# Nanobody variants against a Bacillota UPF0033 domain-containing protein

The target was a UPF0033 domain-containing protein from Bacillota.

Target sequence: MKEVDARGLSCPEPLMLTAEALKKFKEPVKVLVTEPHQKMNVEKYARDHGRKAASSETEDGFAVMIE

Starting nanobody, numbered sequentially along the chain: EVQLVESGGGVVQPGGSLRLSCAASGFTFRNDFLHWVRQAPGKGPEWVSSITPDGDVTLYADSVKGRFTISRDNSKNTLYLQMNSLRPEDTALYYCARTRILYKDGGLRASPLEYSSQGTLVTVSS

Computed backbone of the complex, before any changes:
Amino acid sequence: MKEVDARGLSCPEPLMLTAEALKKFKEPVKVLVTEPHQKMNVEKYARDHGRKAASSETEDGFAVMIE
Amino acid sequence: EVQLVESGGGVVQPGGSLRLSCAASGFTFRNDFLHWVRQAPGKGPEWVSSITPDGDVTLYADSVKGRFTISRDNSKNTLYLQMNSLRPEDTALYYCARTRILYKDGGLRASPLEYSSQGTLVTVSS
């Protein structure tokens, strides 16, 4: 599983980094973000590009699992 | 040394067009996210647009969607912003910026944004 650490970043960097990761990696990806709106945007991006996405809370934000 | 130098600003009437350029040196241009950010008088910085290293994903602020087009030419190390249907509220100092993509332990993260030092002024007025 590949990890994309977007914690502490602001718009549009979490989404940009996710887009690059999904292009580069075909295996499952875990995206780490800090804010709920970042989590929602990452989930939407993954689903719009044919990938399954689910999220969970973490100590310092959210993890979005993209399959 | 990393350098980002903008050009193409000027004074135009509402509804007009301008094309901004940002020439880059001192880094591997084709590997970075590139951004346009603007700062209107008396306001903080506002993100305008971003583009991925190979140009396949472009993103725009809602305020500029449909009017501005970001592009890049990796063979010339140059970033562009085509601005159409300009409005007075687009008046600002426009900066380009880059974000390095960092690879670590089977993953990705981004470096802090690195801005140009000067910017190029766009004034939209009648």
């Amino acid at each position: 599983m590949k990890e994309v650490d977007a914690r502490g970043l602001s718009c549009p960097e979490p989404l940009m980094l996710t887009a690059e990761a999904l292009k580069k990696f075909k295996e499952p990806v875990k995206v780490l973000v800090t804010e709920p709106h970042q989590k929602m945007n990452v989930e939407k991006y993954a689903r719009d590009h044919g990938r399954k996405a689910a999220s969970s809370e973490t100590e310092d934000g959210f993890a979005v699992m993209i399959e | 040394e990393v350098q980002l130098v903008e050009s193409g600003g000027g004074v135009v009437q509402p509804g007009g067009s301008l094309r901004l350029s940002c020439a880059a040196s001192g880094f591997t241009f084709r590997n970075d996210f590139l951004h346009w950010v603007r700062q209107a008088p008396g306001k903080g910085p506002e993100w305008v647009s971003s583009i991925t290293p190979d140009g396949d994903v472009t993103l725009y602020a809602d305020s500029v969607k449909g009017r501005f087009t970001i592009s890049r030419d990796n063979s010339k190390n140059t970033l562009y912003l085509q601005m159409n249907s300009l409005r007075p509220e687009d008046t600002a100092l426009y900066y380009c910026a880059r974000t390095r993509i960092l690879y670590k332990d089977g993953g990705l993260r981004a470096s802090p944004l690195e801005y140009s030092s000067q910017g190029t002024l766009v004034t939209v007025s009648s």

Nothing was measured; all structures and effects on binding were computed predictions.

## Gly106 to Val and Ala110 to Ser

In the starting binder, the first reference, Gly106 hydrogen-bonded backbone to backbone with target Glu3, and Ala110 touched target Leu17. Predicted binding by the Val106/Ser110 variant resembled that of the reference. Both contacts persisted, and binder Asp105 added a backbone hydrogen bond to target Lys2. Neither mutation was kept.

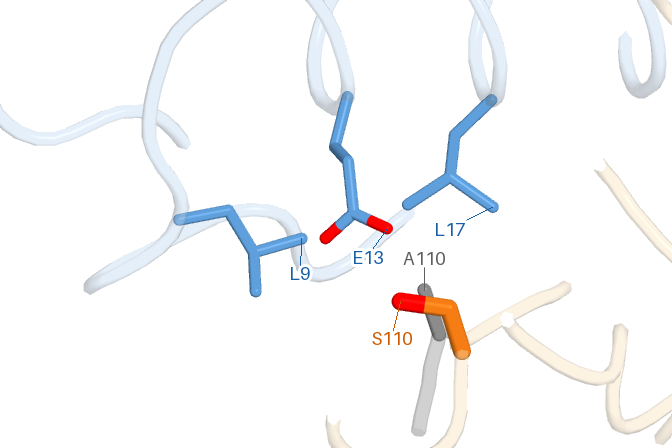
Ala110 to Ser near target Leu9, Glu13 and Leu17, with the old side chain gray, the new orange and target residues blue. Dashes in these pictures mark polar contacts in a single prediction; the description keeps to bonds found in a majority of the models.

## Leu108 to Arg

Binder Leu108 paired its backbone with target strand residues Glu3 and Asp5 while resting against target Glu20, Ala21 and Phe25. The predicted binding verdict for arginine: worsened. The variant could not be placed reliably and was dropped; a charge probably suited this largely nonpolar site poorly.

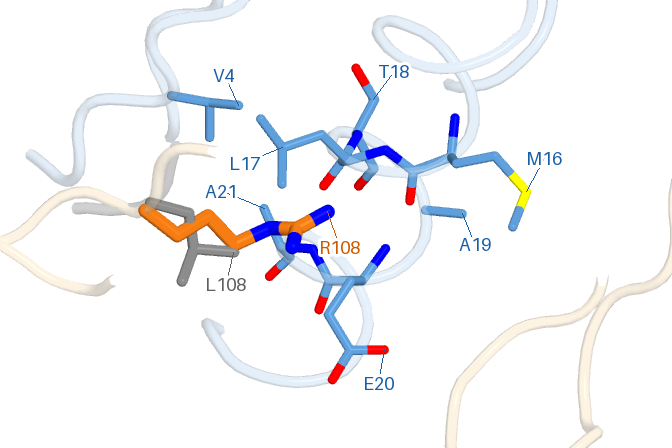
Leu108 to Arg, overlaid on the reference pose, near target Val4, Leu17, Glu20 and Ala21.

## Tyr103 to Phe

Binder Tyr103 lay against target Lys24. Here phenylalanine kept modelled binding steady. The ring still met that lysine, suggesting the hydroxyl mattered little in this arrangement. Tyrosine stayed.

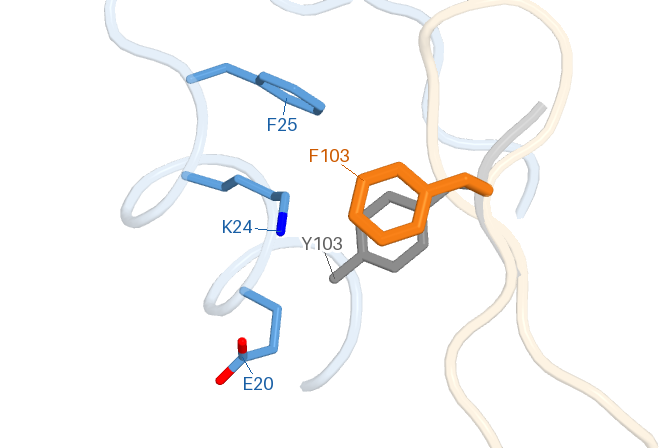
Tyr103 to Phe beside target Glu20, Lys24 and Phe25.

## Asn31 to Asp and Thr52 to Val

Binder Asn31 had no consistent partner, while Thr52 touched Met16 on the target helix. Introduced into the reference, the mutations produced no net change in predicted binding. Asp31 remained unengaged, Val52 only grazed target Met16 and Lys23, and binder His35 reached that methionine. Neither mutation was retained.

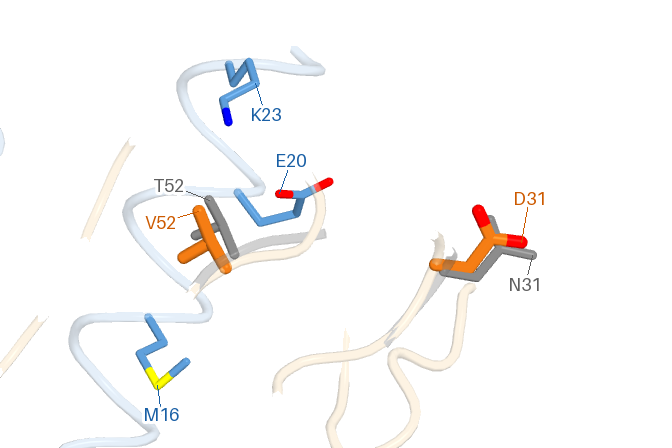
Thr52 to Val and Asn31 to Asp, with target Met16, Glu20 and Lys23.

## Asp32 to Ser

Binder Asp32 made no lasting contact with the target. Computed binding with serine was on par with that of the reference, which stood. Serine found no partner either, probably explaining the tolerance, although binder Thr52 lost its packing against target Met16.

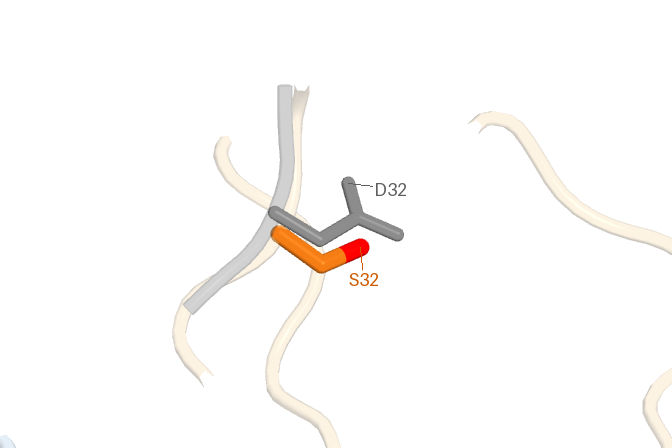
Asp32 to Ser, with no target residue near enough to draw.

## Ile101 to Arg

Binder Ile101 leaned on Glu20 of the target helix. The arginine variant was predicted to bind more avidly and became the reference. Arg101 preserved the packing and added a salt bridge to that glutamate. This apparently outweighed losing the backbone bond from binder Gly106 to target Glu3 and the contact between binder Leu108 and target Phe25.

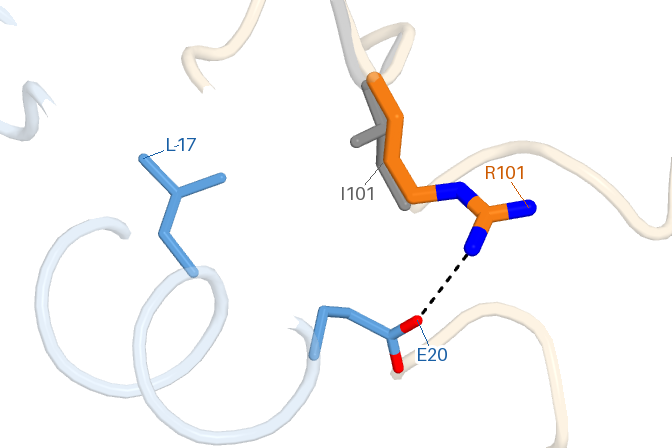
Ile101 to Arg beside target Leu17 and Glu20.

## His35 to Leu and Ala110 to Asp

Binder His35 lacked a stable contact, and Ala110 sat against target Leu17. Predicted binding by this variant trailed far behind that of the reference, and it was discarded. No dependable pose emerged. A carboxylate against leucine was a plausible cause, but the mutations were not tested separately.

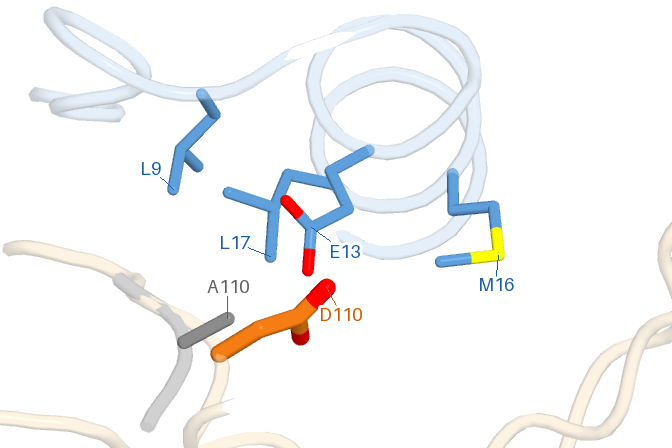
Ala110 to Asp among target Leu9, Glu13, Met16 and Leu17.

## Thr52 to Glu

Binder Thr52 contacted target Met16. With glutamate, the computed verdict was much weaker binding, so threonine stayed. The binder's placement became uncertain, perhaps because another negative charge crowded target Glu20 and the binder's own Asp54 and Asp56.

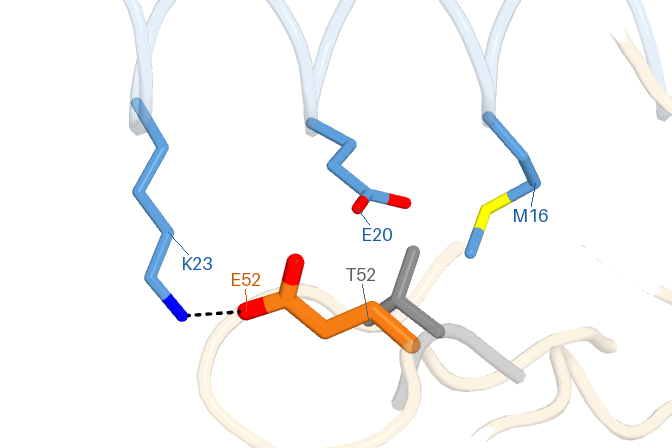
Thr52 to Glu near target Met16, Glu20 and Lys23.

## Arg101 to Ile and Gly107 to Thr

Binder Arg101 formed a salt bridge with target Glu20, while Gly107 merely brushed target Glu3. Together, the mutations produced a predicted gain in binding and were carried forward.

Ile101 gave up the bridge, but Thr107 packed against and hydrogen-bonded to target Glu3. Along the same target strand, binder Tyr103 bonded to Lys2, binder Gly106 regained Glu3, and binder Leu108 reached Val4. Only Thr107 distinguished this variant from the start, so it accounted for the advantage over that design, probably by seating its loop against the strand.

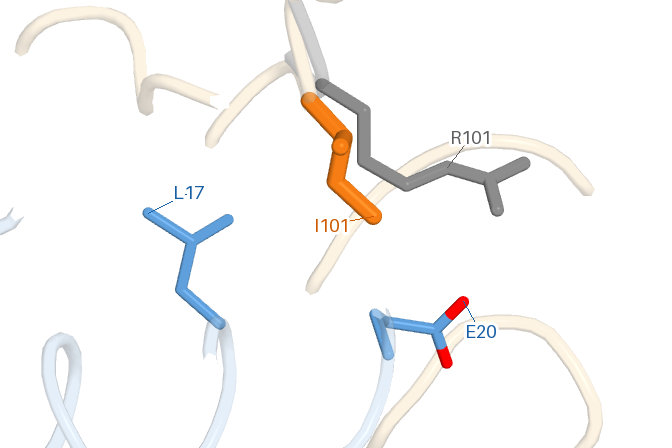
Arg101 to Ile beside target Leu17 and Glu20.

## Thr52 to Ile and Leu113 to Ile

Binder Thr52 now only skimmed target Met16 and Glu20, and Leu113 scarcely reached target Glu13. Modelled binding with both isoleucines was better than that of the reference, and both were kept. Ile52 settled against target Lys23 and Ile113 against target Glu13. Binder Asp54 and Asp56 also packed against that lysine, and His35 met target Met16. Closer fit along the helix probably helped, though neither mutation could be credited alone.

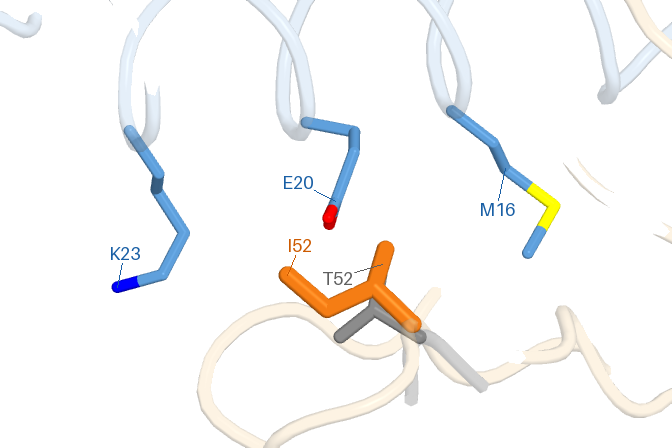
Thr52 to Ile near target Met16, Glu20 and Lys23.

## Thr107 to Val

Binder Thr107 engaged target Glu3 through packing and a hydrogen bond. The valine variant was expected to bind about as well as the reference. Similarly shaped but lacking the hydroxyl, valine retained just the packing, suggesting that shape mattered more than the bond. Threonine remained.

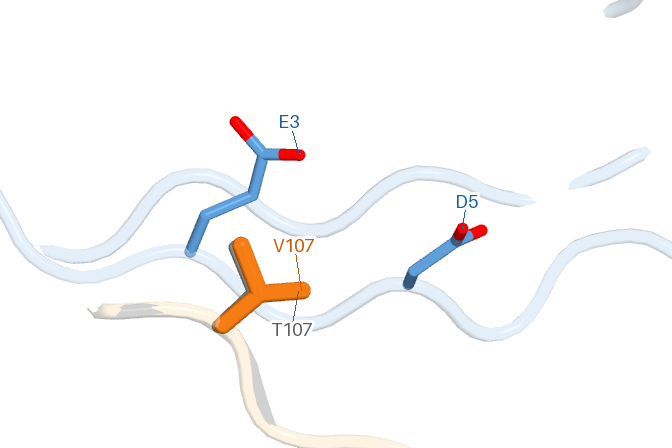
Thr107 to Val beside target Glu3 and Asp5.

## Leu108 to Arg and Ala110 to Arg

Besides pairing with the strand, binder Leu108 touched target Val4, Leu17, Glu20 and Ala21; binder Ala110 also met Leu17. Predicted binding by the double-arginine variant fell far short of the reference, and it was rejected. No convincing complex was modelled. Long, charged side chains probably fitted badly on the hydrophobic surface between strand and helix.

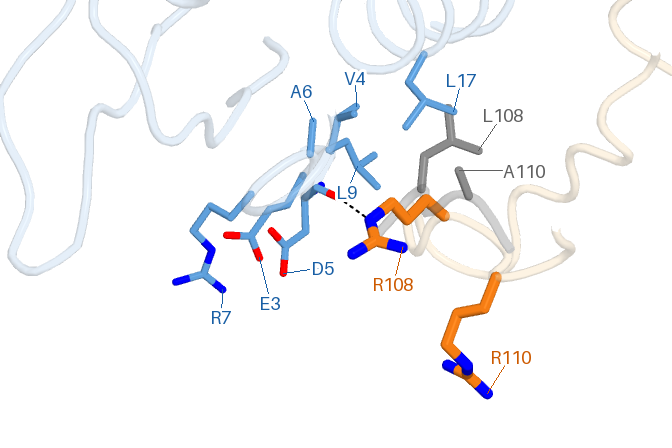
Leu108 to Arg and Ala110 to Arg, with target Glu3, Val4, Asp5, Arg7, Leu9 and Leu17.

## Ile52 to Thr and Tyr103 to Asp

Binder Ile52 rested on target Lys23, while Tyr103 hydrogen-bonded to target Lys2 and touched target Phe25. The verdict on this pair was worsened predicted binding, leaving the reference unchanged. With Thr52, packing around target Lys23 fell away, and Asp103 traded the tyrosine's contacts for a salt bridge to target Lys24. Either loss could have been responsible.

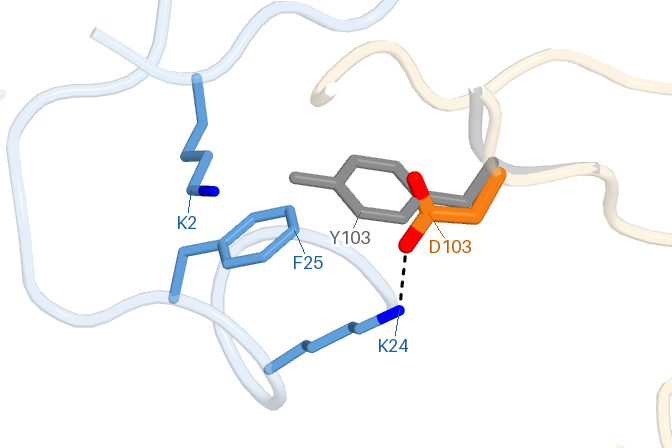
Tyr103 to Asp near target Lys2, Lys24 and Phe25.

## Asp54 to Gln and Tyr103 to Ile

Binder Asp54 formed a salt bridge with target Lys23, and Tyr103 spanned target Lys2 and Phe25. Here the mutations lowered computed binding and were set aside. Gln54 kept the packing but replaced the bridge with a hydrogen bond, while Ile103 found no regular partner. The missing charge, the missing ring or both may have mattered.

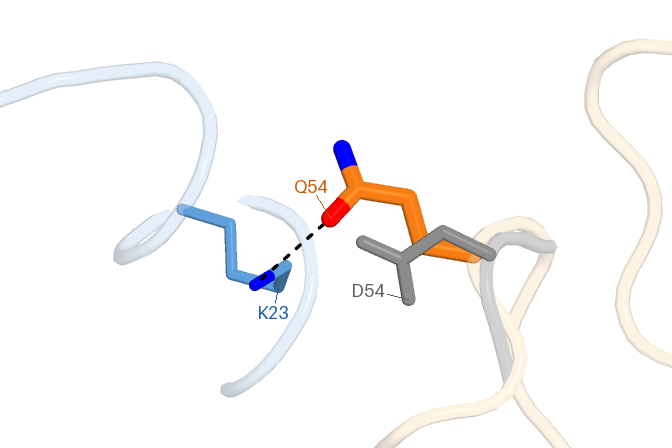
Asp54 to Gln beside target Lys23.

## Val57 to Leu

Binder Val57 touched target Ala19. Introduced into the reference, leucine produced a gain in predicted binding and was adopted. Leu57 lay against target Tyr45 instead, its extra length probably allowing better hydrophobic contact with this helical residue.

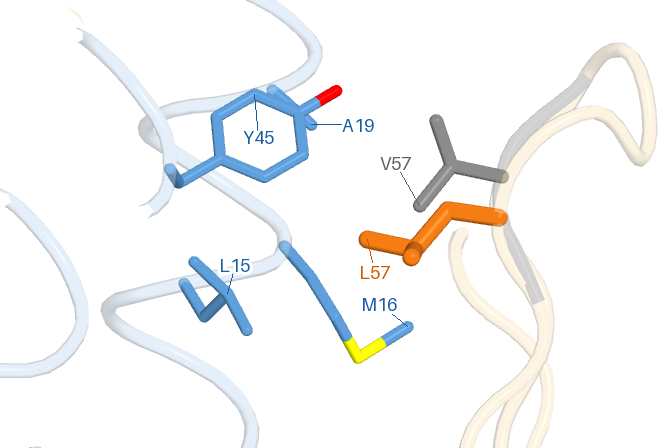
Val57 to Leu among target Leu15, Met16, Ala19 and Tyr45.

## Thr107 to Tyr and Arg109 to Lys

Binder Thr107 hydrogen-bonded to target Glu3, and Arg109 formed a salt bridge with target Asp5. Predicted binding after both mutations was far worse than that of the reference, and neither was kept. Tyr107 covered both acids and hydrogen-bonded to target Asp5, which Lys109 hardly reached. Binder Tyr103 also lost its bond to target Lys2. The broken salt bridge or the added bulk may have unsettled the loop.

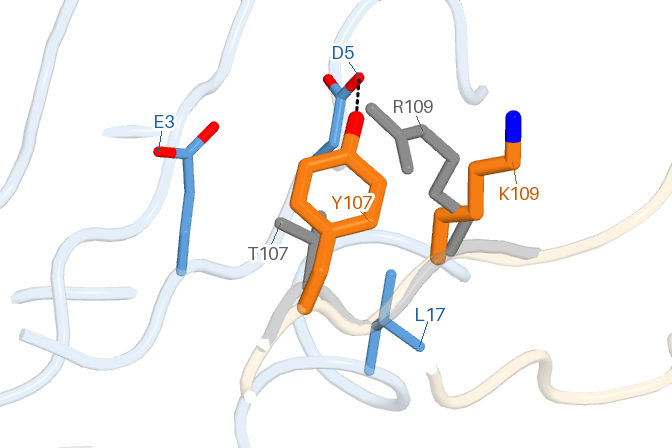
Thr107 to Tyr and Arg109 to Lys, with target Glu3, Asp5 and Leu17.

## Thr52 to Ile, Val57 to Leu, Gly107 to Thr and Leu113 to Ile combined

The best variant carried these mutations and was predicted to bind far better than the start, with a confidently modelled interface.

Final sequence: EVQLVESGGGVVQPGGSLRLSCAASGFTFRNDFLHWVRQAPGKGPEWVSSIIPDGDLTLYADSVKGRFTISRDNSKNTLYLQMNSLRPEDTALYYCARTRILYKDGTLRASPIEYSSQGTLVTVSS

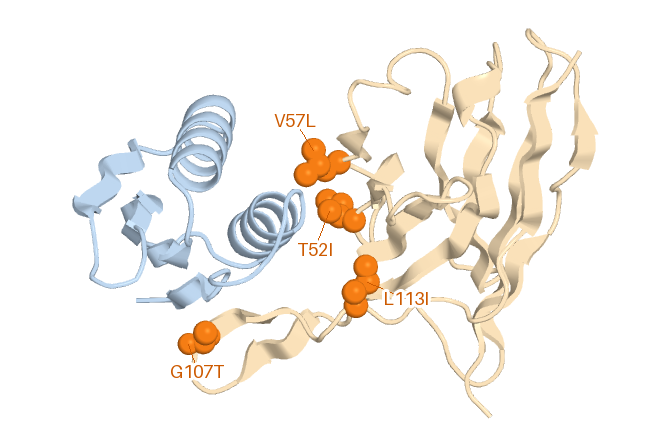
The final complex, with the target pale blue, the binder pale orange and side chains differing from the start as orange spheres.

Along the target's Lys2 to Asp5 strand, the predictions favored backbone pairing through binder residues 106 and 108, with hydrophobic leucine at 108, compact threonine or valine at 107, and a small, uncharged residue at 110. Binder Tyr103 and Arg109 appeared worth preserving, although that evidence came from paired mutations.

On the target's helical surface, they favored leucine at binder position 57 and, jointly, isoleucines at 52 and 113. Binder Phe33 and Leu59 covered target Met16, while binder Asp54 and Asp56 paired with target Lys23. Arginine at 101 improved predicted binding but was never combined with Thr107. The predictions argued against arginine at 108 and glutamate at 52 and, less certainly, against charge at 110, a bulky ring at 107 or removing the acid at 54.